Substitutions in an antibody Fv against a DUF3343 protein

Our starting design was an antibody Fv that rested heavy CDR-H2 and CDR-H3, and light CDR-L1 and CDR-L3, against a patch of helix and loop on a DUF3343 domain-containing protein from Candidatus Faecivivens. All the structures were modeled, and the binding outcomes were predicted from them rather than measured.

The target: MQTLLTVKSITYAQKGQQFLEKYWIHSSVVPTPEMISKRGCSYALLVRGDADRAEKLLEQVGIQVLGKYPYPLRKGTDR

The starting design: VH: QVQLQQPGAELVKPGASVKLSCKASGYTFTDYSMNWVKQRPGQGLEWIGNIFVRFRLTNYNEKFKRKATLTVDTSSSTAYMQLSSLTSDDSAVYYCVRADMDIKTLDYWGQGTLVTVSA VL: DIVMTQAAPSVSVTPGESVSISCRSSKSLLYSNGYNYLYWFLQRPGQSPQLLIYRASNRFSGVPDRFSGSGSGTAFTLRISRVEAEDVGVYYCLQGLELSFTFGAGTKLELK

The two are predicted to dock like this:
């Protein structure tokens, strides 16, 4: 049960990952997959578990989530 | 010094609800999480759930998700656990436990509240 | 949920000697940051549990150095040297890697 949360920079991804860890939300910083990188998002958080909760927490500390995708990516997720 | 103050005992009737309190002192309440742990007489420990105080973010053990409700009152630095629809299986000692969110320790325990559900 | 197993329900030791208590997890507790999220608690008779060891090997403040934790991944050990009467009680391991946190069933330390 994993979800990609795309963000605008590696700095936001790293800060987001560190922040989510304080709340026992495990995530990895990954390069945005080519299938979805067209919107200028170079990095993403690969979140295990409750991604809606992760998104809300990130937004509360000023880290904008630009997209949310189920992982592994499915055909047609490149919009 | 960190202290977590709990009432010593609660006597309740089957089918009722009880709200257990845990008054924290000696630290910045909003910087930590508060966890709750059940111990039946002569038995081991079960984690019920926690609340990350700053954003009031709750997490529950699935076993307790329909039994327990965790809240906080930041003006009084008090955490609460409400137990609903009490049965004899709910008779236990209930501990509150602070957790540091940076080094991730469950470092300070309350003295526990003995809940007795009488037939 | 991660299952925590303390295979020995009790151990007996002569005062002044050493004892080890084992704990195993159904999943590795070693996280990508290099820490093992394994904790040890002591519950003395009639008291609430108290933290002894956090992240497998770190003694909590005020814990005597005769308590030491070791292990990594799925197998962990608490060693108590020069056992004293105050060490009597039940020792629990806990995994703190994933919510829901889960405890082992406990190992009771008794003096011979």
């Amino acid at each position: 049960m994993q979800t990609l949360l795309t963000v605008k920079s590696i700095t936001y991804a790293q800060k987001g990952q560190q922040f989510l860890e304080k709340y026992w939300i495990h995530s990895s910083v990954v390069p945005t997959p080519e299938m979805i990188s067209k919107r200028g998002c170079s990095y993403a958080l690969l979140v295990r578990g409750d991604a809606d909760r992760a998104e809300k927490l990130l937004e509360q500390v000023g880290i904008q989530v630009l997209g949310k995708y189920p992982y592994p990516l499915r055909k047609g997720t490149d919009r | 010094q960190v202290q977590l103050q709990q009432p010593g005992a609660e006597l309740v009737k089957p089918g009722a609800s009880v709200k257990l309190s845990c008054k924290a002192s000696g630290y910045t309440f909003t910087d930590y999480s508060m966890n709750w742990v059940k111990q039946r007489p002569g038995q081991g420990l079960e984690w019920i759930g926690n609340i990350f105080v700053r954003f009031r973010l709750t997490n529950y053990n699935e076993k307790f998700k329909r039994k327990a409700t965790l809240t906080v009152d930041t003006s009084s630095s008090t955490a609460y656990m409400q137990l609903s629809s009490l049965t004899s299986d709910d008779s236990a000692v209930y501990y509150c436990v602070r957790a540091d969110m940076d080094i991730k320790t469950l470092d300070y325990w309350g003295q526990g509240t003995l809940v007795t559900v009488s037939a | 949920d991660i299952v925590m197993t303390q295979a020995a329900p009790s151990v007996s030791v002569t005062p002044g000697e050493s004892v080890s208590i084992s704990c195993r997890s159904s999943k590795s507790l070693l996280y990508s940051n290099g820490y093992n999220y394994l904790y040890w608690f002591l519950q003395r008779p009639g008291q609430s549990p108290q933290l002894l060891i956090y992240r497998a090997s770190n003694r909590f403040s005020g814990v005597p150095d005769r308590f030491s934790g070791s292990g990594s991944g799925t197998a962990f050990t608490l060693r108590i040297s020069r056992v004293e009467a105050e060490d009597v009680g039940v020792y629990y391991c806990l995994q703190g890697l994933e919510l829901s946190f889960t405890f082992g069933a406990g190992t009771k330390l008794e003096l011979k």

Numbering runs sequentially along each chain. I mark antibody residues as heavy or light, and the rest belong to the target.

Target W24 sat among heavy F52 and K104 and light L99 and F101. Its neighbor Y23 met heavy F52, F55 and M101, while heavy D102 and K104 formed salt bridges with target K22 and E21, respectively. CDR-H2 also reached target R53, L57 and Q60, and light Y31 lay against target E21 and H26.

1. The predicted effect of heavy M101E + light F101W was much weaker binding. The methionine had lain against K22 and Y23 and the phenylalanine against W24, but the candidate could not be placed reliably. Burying a charge or crowding W24 could each have been responsible.

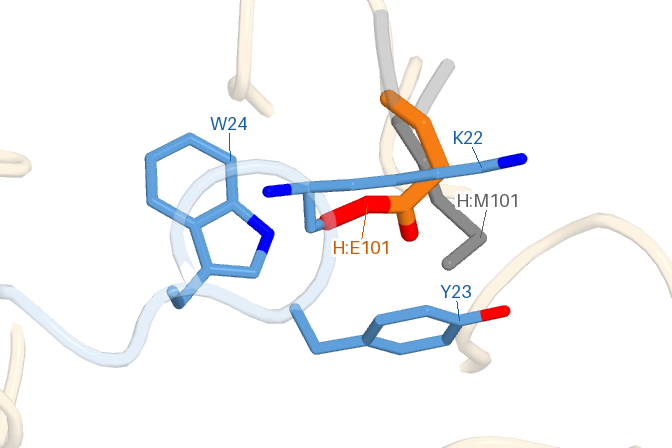
Heavy M101E beside target K22, Y23 and W24, with the old side chain gray, the new one orange and target residues blue. The close-ups each come from a single predicted structure, whose polar contacts are dashed; the text follows the consensus of the predictions, so the two can differ.

2. With heavy F52V, the binder was predicted to bind far less readily. The parent's ring touched both Y23 and W24, whereas valine gave no dependable pose. A short, branched side chain presumably could not span those two aromatics.

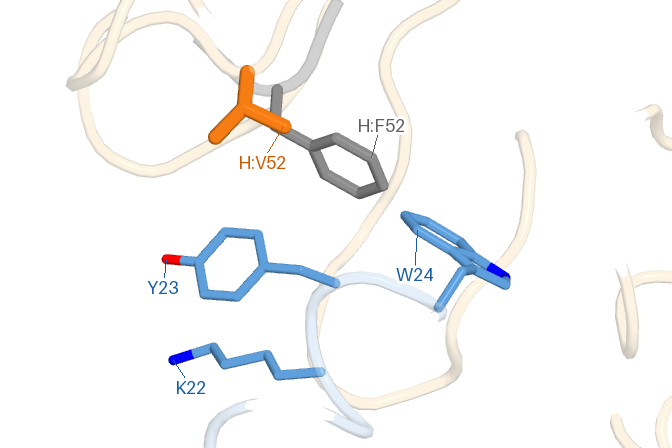
Heavy F52V beside target K22, Y23 and W24.

3. Heavy M101Y was expected to impair binding severely. Methionine's fit against K22 and Y23 gave way to an uncertain complex. A flexible, nonpolar chain may have followed that surface better than a rigid ring could.

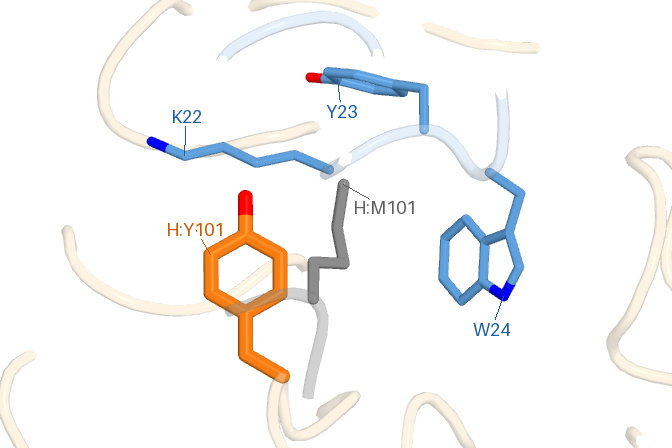
Heavy M101Y with target K22, Y23 and W24.

4. Heavy I103Y appeared, in the models, to impair binding. Isoleucine had no lasting contact with the target, and the candidate's placement was unreliable, so the contacts offered no explanation.

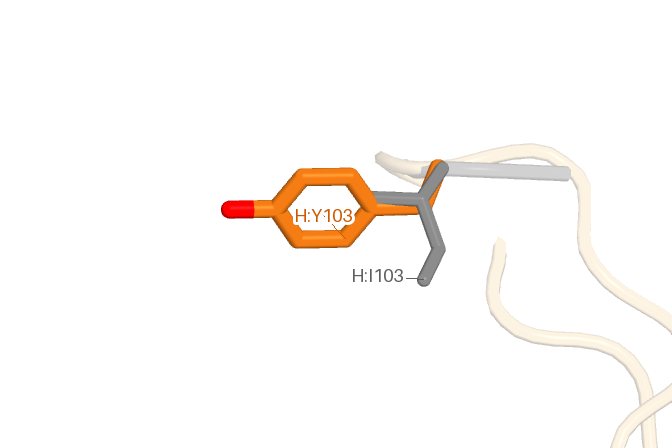
Heavy I103Y, with no target residue near enough to draw.

5. Heavy L57V + heavy K104Q made predicted binding much weaker. The leucine had packed against target R53 and L57, while the lysine had leaned on W24 and engaged both the charge and the backbone of E21. No trustworthy pose remained. Glutamine cannot form that salt bridge, though valine's shorter reach may also have mattered.

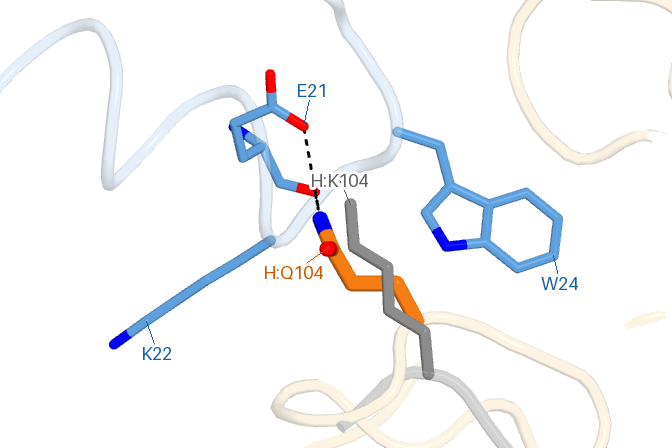
Heavy K104Q near target E21, K22 and W24.

6. The computed result of heavy N59H + light L99N was neither stronger nor weaker binding. Heavy H59 only grazed R53, where the parent had a hydrogen bond, and light N99 rested on W24 as leucine had. That hydrogen bond seemed dispensable, unless the substitutions offset each other. The parent was retained.

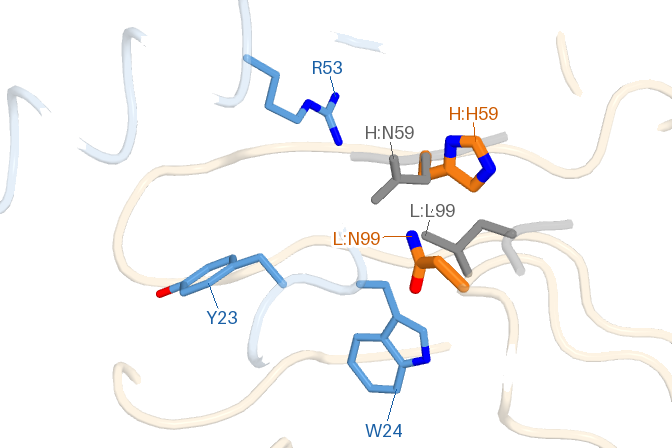
Light L99N + heavy N59H with target Y23, W24 and R53.

7. Carrying light Y31W, the binder was expected to bind less readily. Tyrosine had packed against E21 and H26 and hydrogen-bonded to both. Tryptophan lay against H26 and R48 without those bonds, so its larger ring may have suited this site poorly.

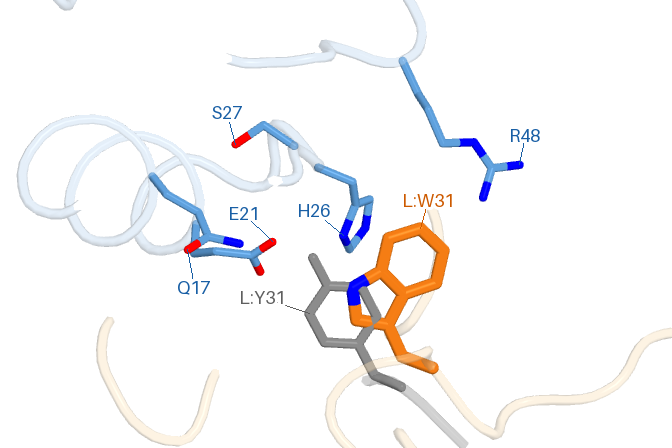
Light Y31W among target Q17, E21, H26, S27 and R48.

8. Heavy F52L + heavy F55R was predicted to weaken binding greatly. Heavy F52 had covered Y23 and W24, and heavy F55 had met target F19, Y23, L57 and Q60. The candidate had no convincing pose. Losing the first ring, or bringing a charge to the second's largely nonpolar patch, could account for this.

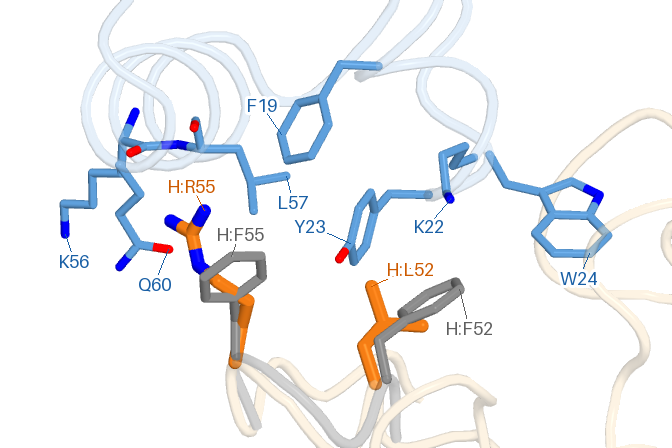
Heavy F52L + heavy F55R laid onto the parent's pose, with target F19, K22, Y23, W24, K56, L57 and Q60.

9. Heavy D100N + light F101V appeared to impair computed binding. The aspartate had merely brushed W24, while the phenylalanine had packed against it, and the new complex was too uncertain to read. Lost aromatic packing was a plausible cause, but the removed charge could not be excluded.

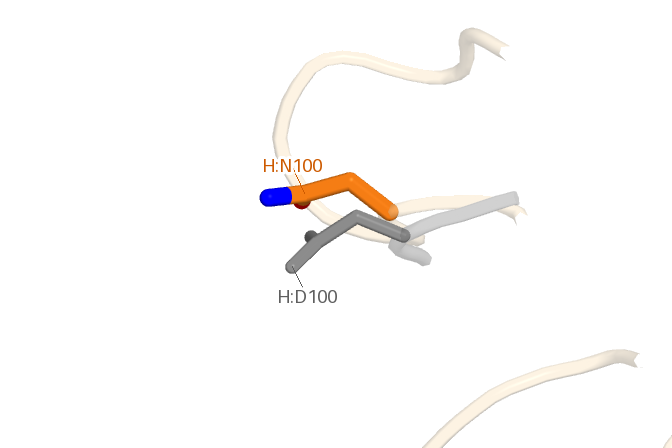
Heavy D100N, with no target residue close enough to show.

10. Heavy F55Y + heavy A99V made predicted binding stronger, and this candidate became the parent. Tyrosine kept target Y23, L57 and Q60 but gave up F19, and heavy L57 lost its packing on R53. Valine reached W24, which alanine had not steadily touched. It may have filled a small gap, or tyrosine's hydroxyl may have suited the polar rim near Q60; neither substitution was tested alone.

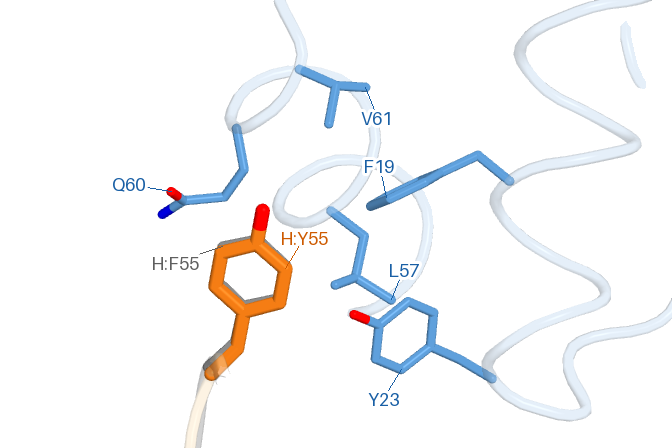
Heavy F55Y against target F19, Y23, L57, Q60 and V61.

11. The predicted effect of light L99F was stronger binding, and it was carried forward. Leucine and phenylalanine both touched W24, while elsewhere heavy L57 regained its packing on R53. A broad aromatic face perhaps matched the tryptophan better than leucine or the earlier asparagine did.

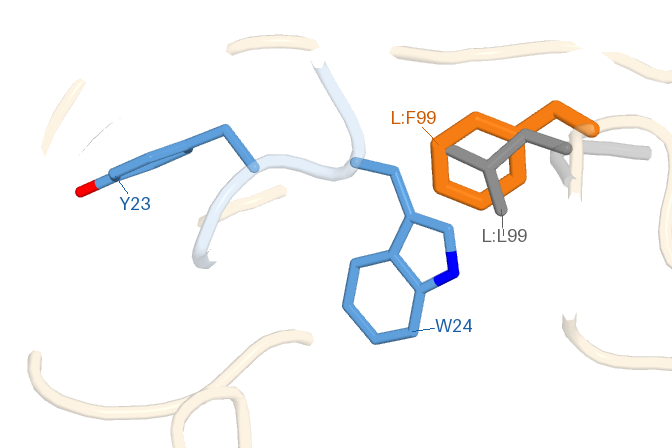
Light L99F beside target Y23 and W24.

12. With heavy F52H + light L97A, the binder was predicted to bind much less readily. Heavy F52 had rested on Y23 and W24, and the backbone of light L97 had hydrogen-bonded to H26. The candidate could not be positioned with confidence. Since alanine can offer the same backbone bond, the smaller, more polar histidine was the likelier cause.

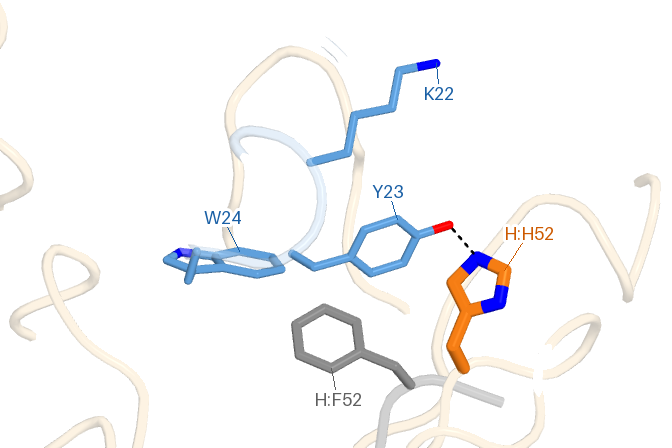
Heavy F52H near target K22, Y23 and W24.

13. Heavy R56V was expected to make no difference to binding, and it was not kept. Neither side chain held a steady contact with the target, which may be why losing the charge mattered so little.

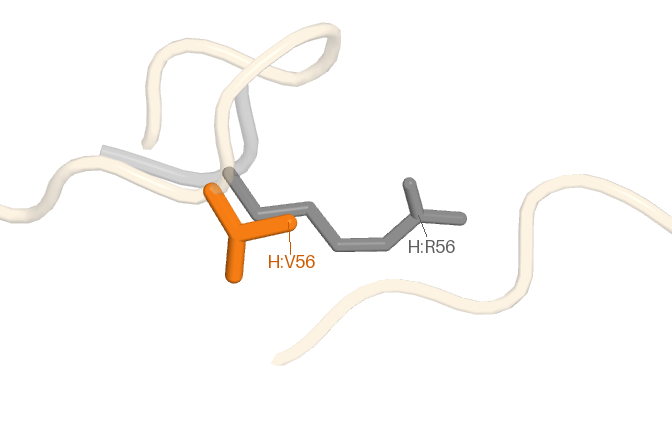
Heavy R56V, with no target residue within drawing distance.

14. Heavy L57H + heavy D102R appeared to impair modeled binding badly. In this parent the leucine met target Y23, R53 and L57, whereas histidine only skimmed R53. The salt bridge to K22 vanished, as did heavy M101's packing on Y23 and light L97's backbone bond to H26. Poorer packing and repulsion between the new arginine and K22 may both have loosened the interface.

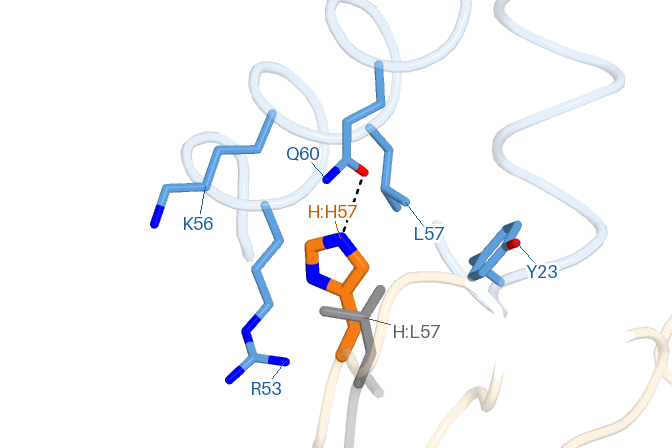
Heavy L57H with target Y23, R53, K56, L57 and Q60.

15. Heavy I103R + light G96N made computed binding stronger, giving a new parent. Arginine, like isoleucine, had no persistent target contact, and asparagine kept glycine's backbone hydrogen bond to W24. The contacts did not explain the gain, and neither substitution could claim it alone.

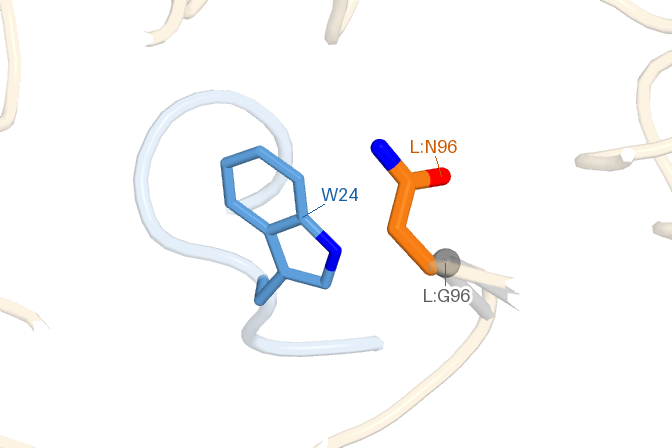
Light G96N beside target W24.

16. The expected consequence of heavy V99W + heavy D102N was far weaker binding. The valine by now touched W24 only lightly, while the aspartate still paired with K22. No reliable pose emerged. Tryptophan may have overfilled a small space, and asparagine lacked the charge for a salt bridge.

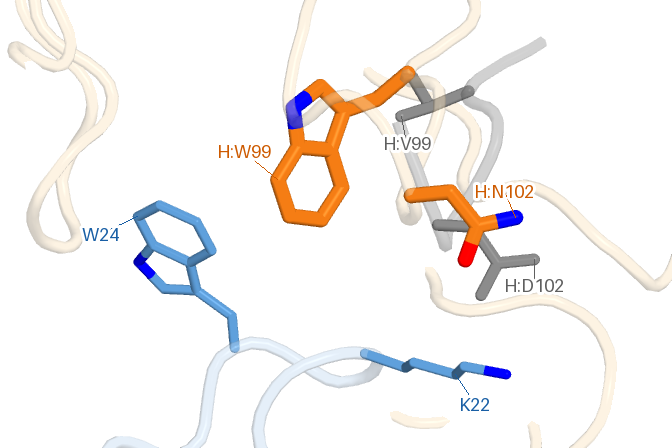
Heavy V99W + heavy D102N with target K22 and W24.

17. Given light Y31L, the binder was expected to bind about as before, so the parent stayed. Leucine kept the packing on H26 but lost E21 and the hydrogen bonds, while heavy K104 gained packing on E21. Those bonds therefore seemed inessential, and tryptophan's earlier penalty may have reflected its bulk or the absence of such compensation.

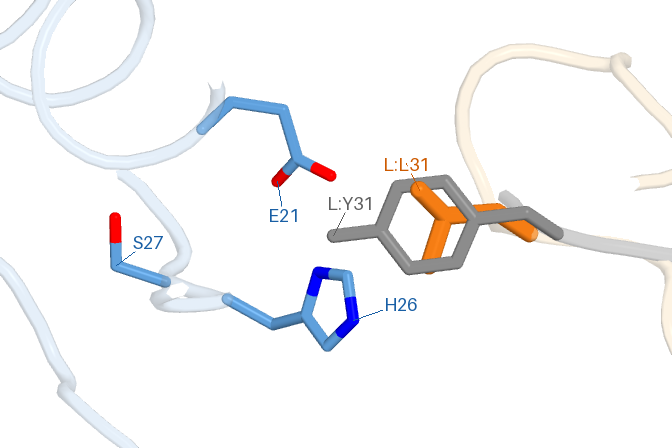
Light Y31L near target E21, H26 and S27.

The best design was candidate 15, which carried heavy F55Y + A99V + I103R and light G96N + L99F. It had a confidently modeled interface and was predicted to bind far better than the start.

Its sequence: VH: QVQLQQPGAELVKPGASVKLSCKASGYTFTDYSMNWVKQRPGQGLEWIGNIFVRYRLTNYNEKFKRKATLTVDTSSSTAYMQLSSLTSDDSAVYYCVRVDMDRKTLDYWGQGTLVTVSA VL: DIVMTQAAPSVSVTPGESVSISCRSSKSLLYSNGYNYLYWFLQRPGQSPQLLIYRASNRFSGVPDRFSGSGSGTAFTLRISRVEAEDVGVYYCLQNLEFSFTFGAGTKLELK

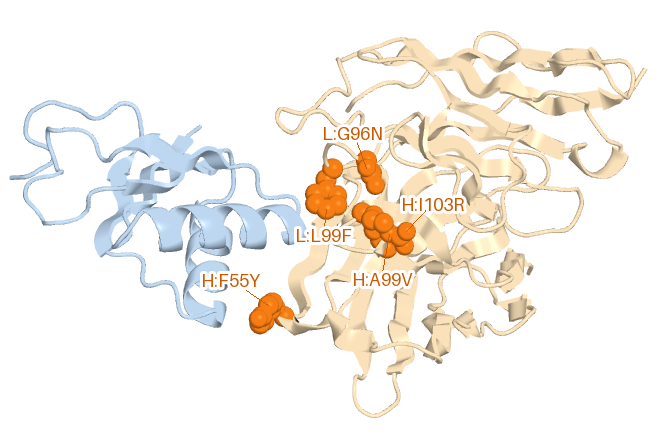
The whole final complex, with the target pale blue, the binder pale orange and side chains that differ from the start as orange spheres.

So what did this target want? The predictions favored aromatic and nonpolar packing around Y23 and W24: phenylalanine at heavy 52, light 99 and light 101, and methionine at heavy 101. Single substitutions supported heavy 52, heavy 101 and light 99 most directly. Tyrosine at heavy 55 and a compact valine at heavy 99 were favored as a pair, as were heavy R103 and light N96.

Around that core, the best model kept heavy L57 against the target's helix, an acid at heavy 102 for K22 and a base at heavy 104 for E21, although the evidence for each came from paired substitutions. Backbone hydrogen bonds from heavy 58, light 96 and light 97 held R53, W24 and H26, respectively. Heavy 56 tolerated valine, and light 31 tolerated leucine.

The predictions argued against shrinking heavy F52, putting tyrosine at heavy 101 or 103, or placing tryptophan at light 31. Less directly, they also discouraged adding charge to the nonpolar patch, crowding W24 with another tryptophan, or giving up either salt bridge.